An arginine rises from one of the target's strands, a positive charge beside a patch of hydrophobic side chains. The target is a DUF35 domain-containing protein from Candidatus Marsarchaeota, or possibly one domain of it, and the design is a 63-residue minibinder. All structures and outcomes here come from computational predictions assessed at the interface, not from measurement.

Target: MDSQFHSQLKTKKSFLEGLKRGEILFSQCEKCSQKYLPPREICKVCGSKSLALKPVDLSHAKVVACTFIQVPPERYSNEEGYGIAVVEFKDNLRLLGRLNTALKDPIKIVGLNVKVVVEKSKPDFWFEL

Starting design: QKYSITIKLLSETENYVIVLLRMYYGPNKKIKVIIVMPKDKKEMDSYIEEFVDYLKEEYGINQ

The two are predicted to dock like this:
């Protein structure tokens, strides 16, 4: 059984620290070159724990999968429903995140380029059309 | 907390598939979303898994 809590906490901290610098970090295995976004501490291909953290090239960001969801009933707030998208970057790196857009049609959204917004102070990130 | 998922193909274009995902996670607790994703059988399960994992966290399932 993979103990993901321990390894994910460490990479989650690194990912958040990257966001504070305006960066989205991926990890690359130094043994077999496999890339992971979000970053991993252990390579799924070869089991190596030697992975380097690197910034994603944000200049090529395209929606490859998309849906829209409503806020859960337990969270009765002013928040509206929102989009979530899987965005593909260079080298087939993919990242799921919130999608901010007035266009609510996922069929028309898939294939479009997005702007990646990184909020350093929270930190947070999302995609904008 | 236990949940179940059904996936139904609604339609497809040349490059994309449109699926209906239903998630049931308790009495009167259902999620219904329409997902558009690439027409690529190697990748479909991966996309579905990412959306399911997100929905589980967003709705507090298995937490």
């Amino acid at each position: 059984m993979d103990s993901q809590f321990h390894s994910q906490l460490k990479t989650k901290k690194s990912f958040l620290e990257g966001l504070k610098r305006g960066e989205i970090l991926f990890s690359q295995c130094e043994k077999c070159s496999q890339k992971y976004l979000p970053p991993r501490e252990i390579c799924k291909v070869c089991g190596s724990k030697s992975l380097a953290l690197k910034p994603v090239d944000l200049s090529h960001a395209k929606v490859v999968a998309c849906t829209f969801i409503q806020v859960p009933p337990e969270r009765y707030s002013n928040e509206e429903g929102y989009g979530i998208a899987v965005v593909e970057f260079k080298d087939n790196l993919r990242l799921l995140g919130r999608l901010n857009t007035a266009l609510k049609d996922p069929i028309k959204i898939v294939g479009l380029n997005v702007k990646v917004v990184v909020e350093k102070s929270k930190p947070d990130f999302w995609f904008e059309l | 907390q236990k949940y179940s998922i059904t996936i139904k193909l609604l339609s497809e274009t040349e490059n994309y598939v449109i699926v209906l995902l239903r998630m049931y996670y308790g009495p009167n607790k259902k999620i219904k979303v329409i997902i558009v994703m690439p027409k690529d059988k190697k990748e479909m399960d991966s996309y579905i898994e990412e959306f399911v994992d997100y929905l589980k966290e967003e709705y507090g399932i298995n937490q």

That arginine is the target's R94. The binder lays its third strand along the target's C66 and T67, and its helix across the neighbouring sheet. Each round applies swaps to the running best and is compared with it.

Q: The binder's helix residue L55 rests against the target's I69. What comes of L to F at position 55?

A: The swap is predicted to boost binding and is carried forward. F55 still meets I69, while the binder's Y54 loses touch with it. The larger ring probably fills this hydrophobic space better.

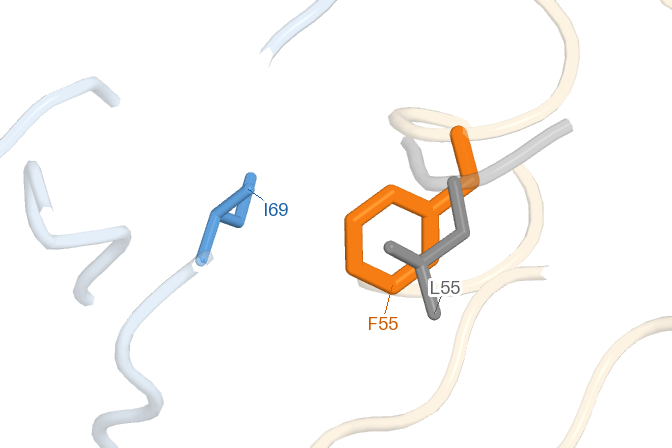
L to F at position 55 near the target's I69, with the old side chain gray, the new one orange and target residues blue. Each close-up shows one of several predicted models, with close polar atoms joined by dashes; the text goes by what most predictions agree on, which may be fewer bonds.

Q: E43, on the binder's helix, forms a salt bridge with the target's R94. What does E to K at position 43 do?

A: The design is predicted to bind more weakly, so E43 stays. The lysine pairs with the target's E88 instead. That bridge seems a poor substitute, perhaps because it also brings a positive charge near R94.

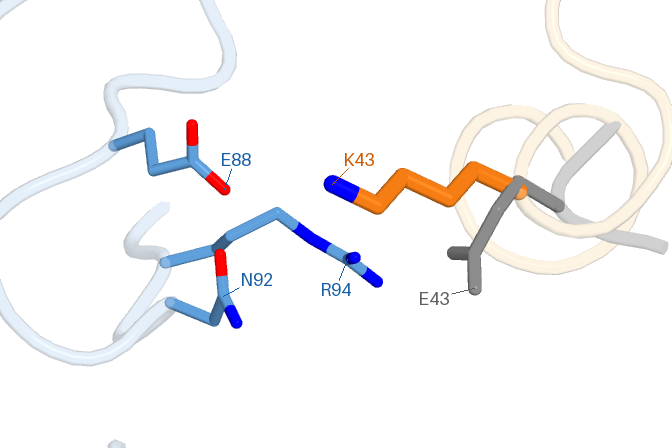
E to K at position 43, with the target's E88, N92 and R94.

Q: The binder's I34, in the third strand, makes a backbone hydrogen bond to the target's T67, and its helix residue E50 grazes the target's V86, R94 and L96. How do I to P at position 34 and E to D at position 50 fare together?

A: This design is more likely to bind, by the model, and both swaps join the running best. P34 keeps the hydrogen bond, and the shorter D50 brushes only L96. Proline may stiffen the strand, but the contacts offer no clear explanation, and neither swap can be credited alone.

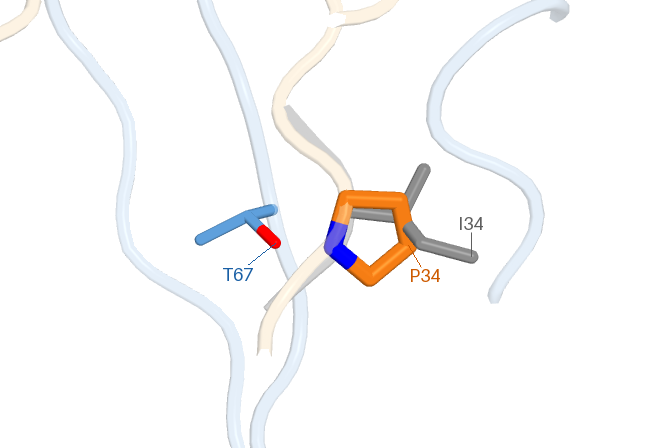
I to P at position 34, with the target's T67.

Q: The binder's helix residue Y59 lies against the target's I69, P72 and P73 and hydrogen-bonds to the backbone of V71. What happens with Y to F at position 59?

A: Predicted binding hardly moves, and Y59 is retained. Phenylalanine keeps the packing but loses the hydrogen bond, while the binder's Y47 gains one to the target's R94. The hydroxyl at 59 appears dispensable.

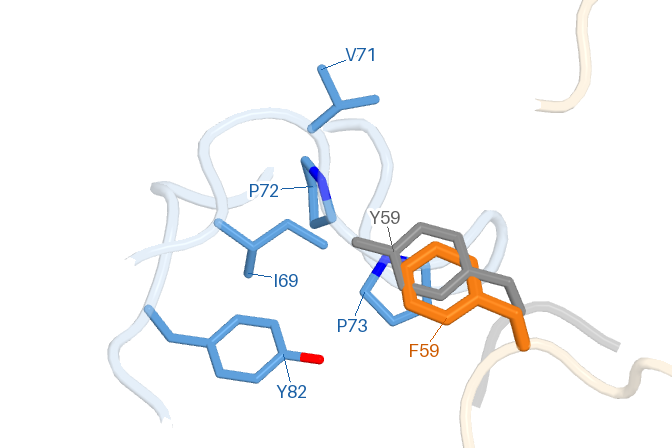
Y to F at position 59, with the target's I69, V71, P72, P73 and Y82.

Q: With P34 and D50 in place, the binder's E43 still pairs with the target's R94. What does E to K at position 43 do in this setting?

A: It is again predicted to diminish binding and is dropped. K43 turns to the target's E88, and the binder's S46 picks up a hydrogen bond to R94. The repeat suggests that an acid facing R94 is worth more than these replacements.

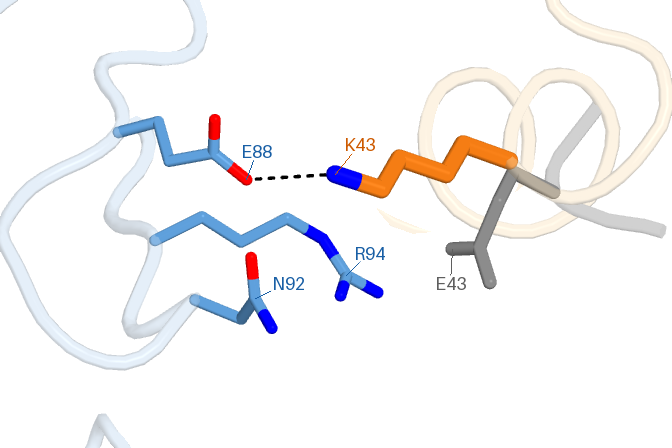
E to K at position 43, shown with the target's E88, N92 and R94.

Q: The binder's strand residue I35 sits on the target's T67, while D53 in its helix has no lasting target contact. What follows from I to V at position 35 with D to M at position 53?

A: By the model, the pair is less likely to bind, and neither swap is kept. V35 still touches T67, and M53 just reaches the target's S3. The smaller valine may fill its space less well, though this round cannot separate the two effects.

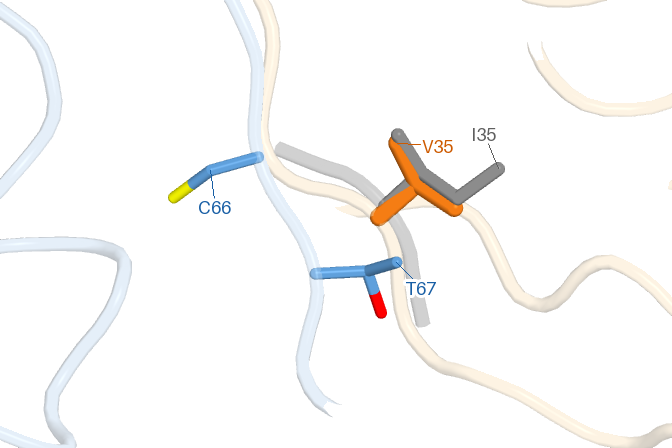
I to V at position 35, with the target's C66 and T67.

Q: On the binder's helix, Y47 covers the target's V64, A65, V86 and R94, and F51 covers A65, T67, I84, V86 and L96. What about Y to M at position 47 with F to M at position 51?

A: The design is predicted to bind far more weakly, so both rings stay. M47 loses A65, M51 holds only I84 and L96, and the binder's P38 leaves the target's V64. Flexible methionines probably cover this sheet less well than broad rings, although each swap's share is unknown.

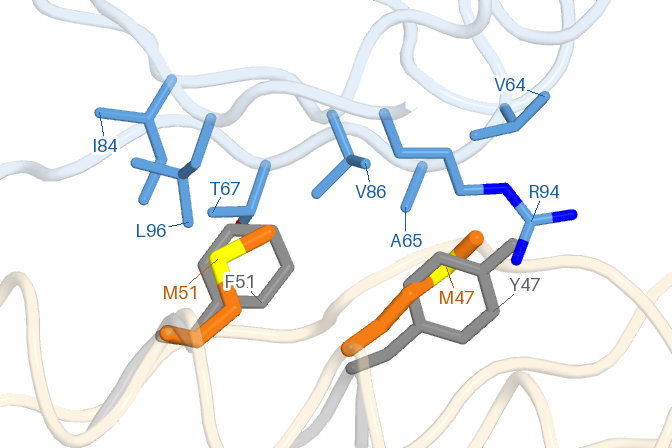
Y to M at position 47 and F to M at position 51, with the target's V64, A65, T67, I84, V86, R94 and L96.

Q: The binder's Y59 still contacts the target's I69, V71, P72 and P73. Where does Y to T at position 59 lead?

A: Binding is predicted to weaken, and the swap is set aside. T59 makes no persistent target contact, and several contacts shift elsewhere. Since phenylalanine is tolerated here, the ring's packing against the proline-rich loop is probably what counts.

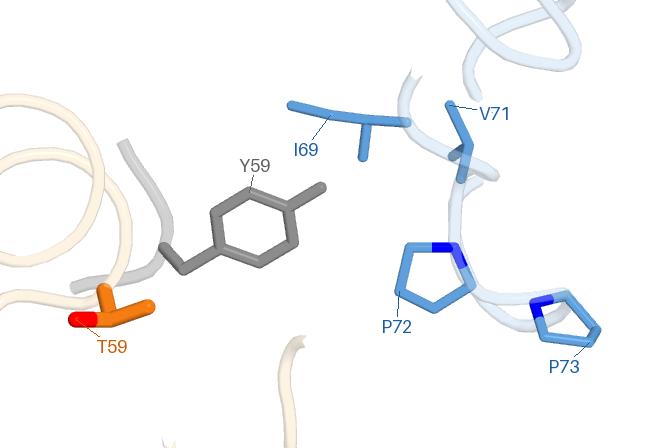
Y to T at position 59, with the target's I69, V71, P72 and P73.

Q: V33, in the binder's third strand, touches the target's T67 and I69. What is the effect of V to L at position 33?

A: The model makes this design less likely to bind, so V33 remains. Leucine touches the same residues, which leaves the loss unexplained. One possibility is that valine, branched close to the backbone, suits a strand better.

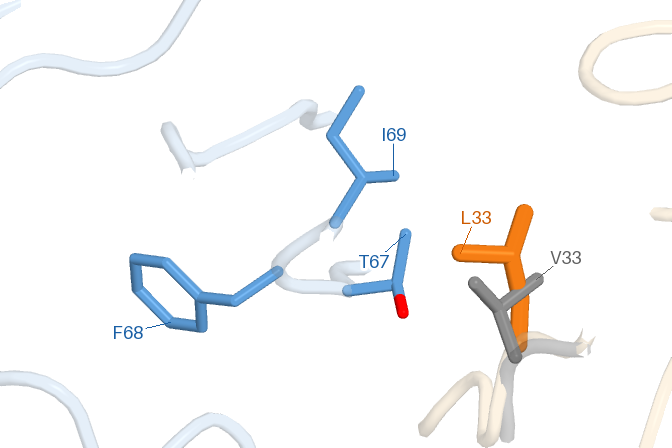
V to L at position 33, with the target's T67, F68 and I69.

Q: The binder's D53 has no regular partner on the target. What does D to A at position 53 do?

A: Predicted binding is about the same, and the running best stands. A53 only skims the target's S3, so the position seems peripheral. That casts some suspicion on V35 in the earlier pair, though alanine cannot tell us what methionine does.

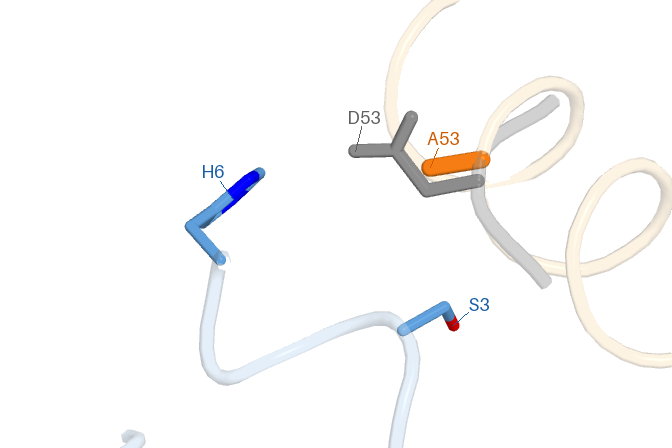
D to A at position 53, with the target's S3 and H6.

Q: The binder's strand residue V36 pairs backbone to backbone with the target's C66 and nestles against P106, I107 and V110. How does V to I at position 36 turn out?

A: The model sees little difference in binding, and V36 is kept. Isoleucine preserves those contacts and adds packing on C66, while the binder's V33 loses the target's I69. Either branched side chain seems to fit.

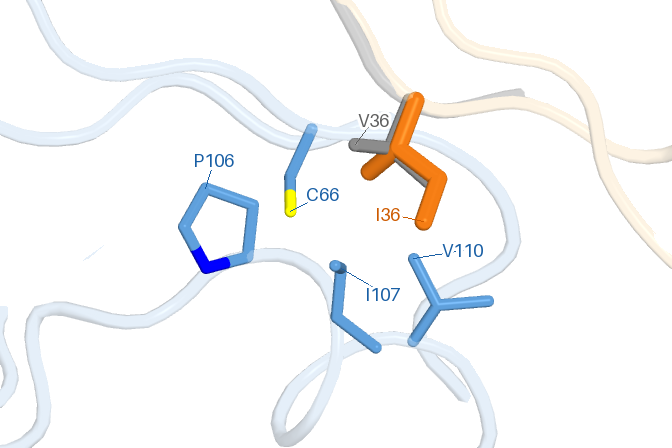
V to I at position 36, with the target's C66, P106, I107 and V110.

Q: In the running best, the binder's F55 lies against the target's I69 and I84. What happens with F to L at position 55?

A: This reversal is predicted to diminish binding, so F55 stays. Leucine loses I84 and scarcely reaches I69. Together with the first round, this suggests that the ring's extra bulk helps span these isoleucines.

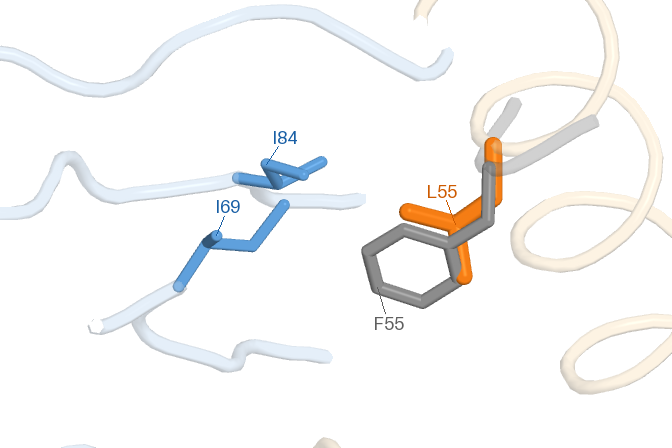
F to L at position 55, with the target's I69 and I84.

Q: The binder's I35 rests on the target's T67. What comes of I to W at position 35?

A: The design is much less likely to bind, by the model, and is discarded. W35 spreads over the target's A65, C66, T67, I84 and V86, while the binder's F51 loses A65, T67 and V86 and shifts toward I69. Tryptophan apparently takes the space F51 needs, so its new contacts come at the expense of a good fit.

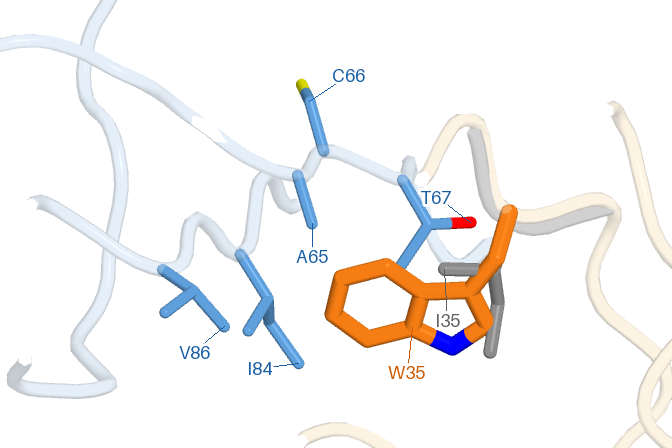
I to W at position 35, with the target's A65, C66, T67, I84 and V86.

Q: E49, on the binder's helix, makes no sustained contact with the target. What about E to F at position 49?

A: Binding is predicted to stay much as it is, and the swap is not adopted. F49 finds no lasting partner either, so the ring presumably has nothing to bury itself against.

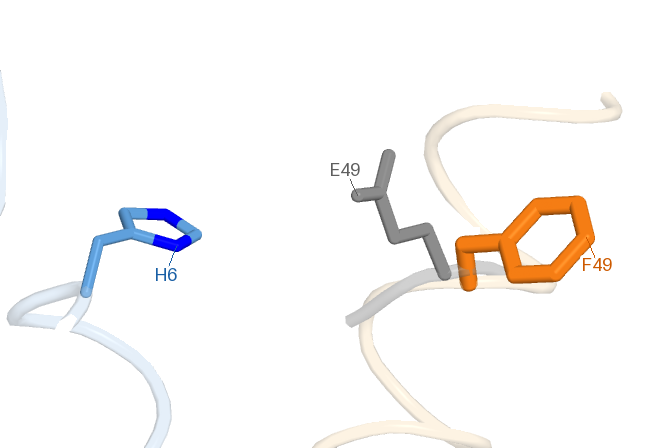
E to F at position 49, with the target's H6.

Q: I18, in the binder's second strand, meets the target's I107. What follows from I to F at position 18?

A: Weaker binding is predicted, and I18 remains. F18 still meets I107, so the contacts do not account for the loss. The ring may fit this spot less comfortably than a branched side chain.

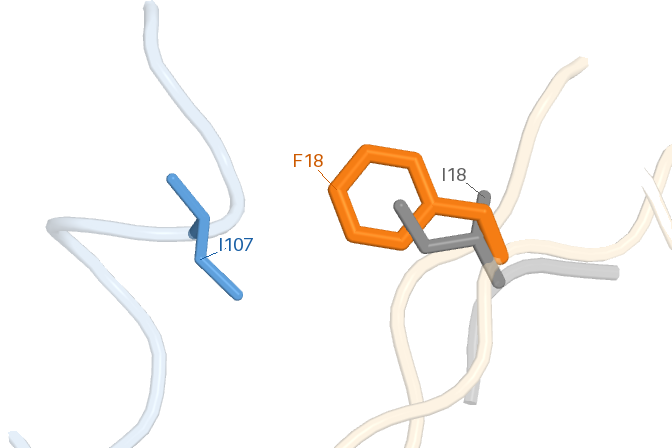
I to F at position 18, with the target's I107.

Q: The binder's P38, in the third strand, leans on the target's V64. What does P to E at position 38 do?

A: The design is predicted to bind more tightly and becomes the running best. E38 forms a salt bridge with the target's K62, makes a backbone hydrogen bond with V64 and packs against V64 and V110. The binder's M37 also gains the target's A65, though Y47 loses V86. Glutamate supplies both a charge and the backbone NH that proline lacks, so it probably helps by matching K62 and extending the strand pairing.

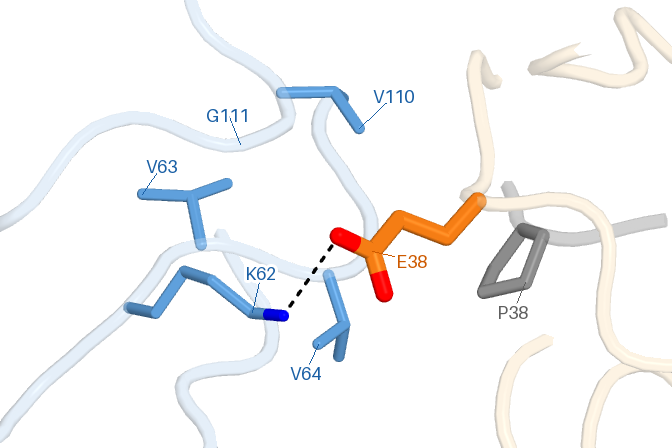
P to E at position 38, with the target's K62, V63, V64, V110 and G111.

Q: The binder's helix residue Y54 hydrogen-bonds to the target's Y82 and lies against Y82, I84 and L96. How does Y to H at position 54 fare?

A: Predicted binding is essentially level, so Y54 stays. Histidine gives up packing on Y82 but keeps the hydrogen bond and the contacts with I84 and L96. A smaller polar ring appears sufficient.

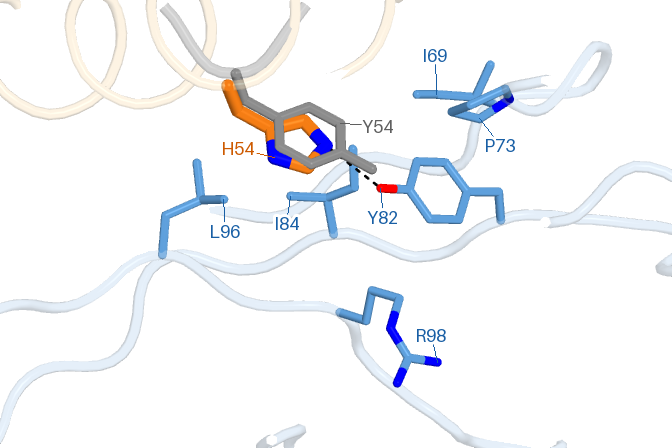
Y to H at position 54, with the target's Y82, I84 and L96 among the residues drawn.

The best design overall carries I to P at position 34, P to E at position 38, E to D at position 50 and L to F at position 55. Its interface is modelled with confidence, and it is predicted to bind far more tightly than the starting design.

Final design: QKYSITIKLLSETENYVIVLLRMYYGPNKKIKVPIVMEKDKKEMDSYIEDFVDYFKEEYGINQ

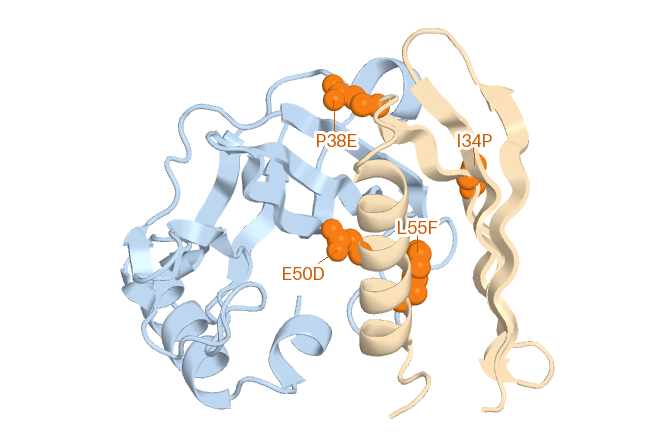
The whole final complex, with the target pale blue, the binder pale orange and the side chains that differ from the start as orange spheres.

What does this target want from a binder? The predictions favor a strand that pairs with the target's backbone at V64 and C66, with isoleucine at binder position 35 and valine or isoleucine at 36. They favor glutamates at 38 and 43, facing the target's K62 and R94. Along the helix, they favor aromatic rings at 47 and 51, tested only together, over the hydrophobic sheet, and phenylalanine at 55 against the target's I69 and I84. Position 59 takes tyrosine or phenylalanine beside the target's proline-rich loop, and 54 takes tyrosine or histidine beside Y82. Positions 49 and 53 appear to offer little.

The predictions argue against lysine at binder position 43, threonine at 59, leucine at 55 and paired methionines at 47 and 51. They also disfavor the larger side chains tried at strand positions 18, 33 and 35, above all a tryptophan at 35 that appears to crowd out the binder's own F51.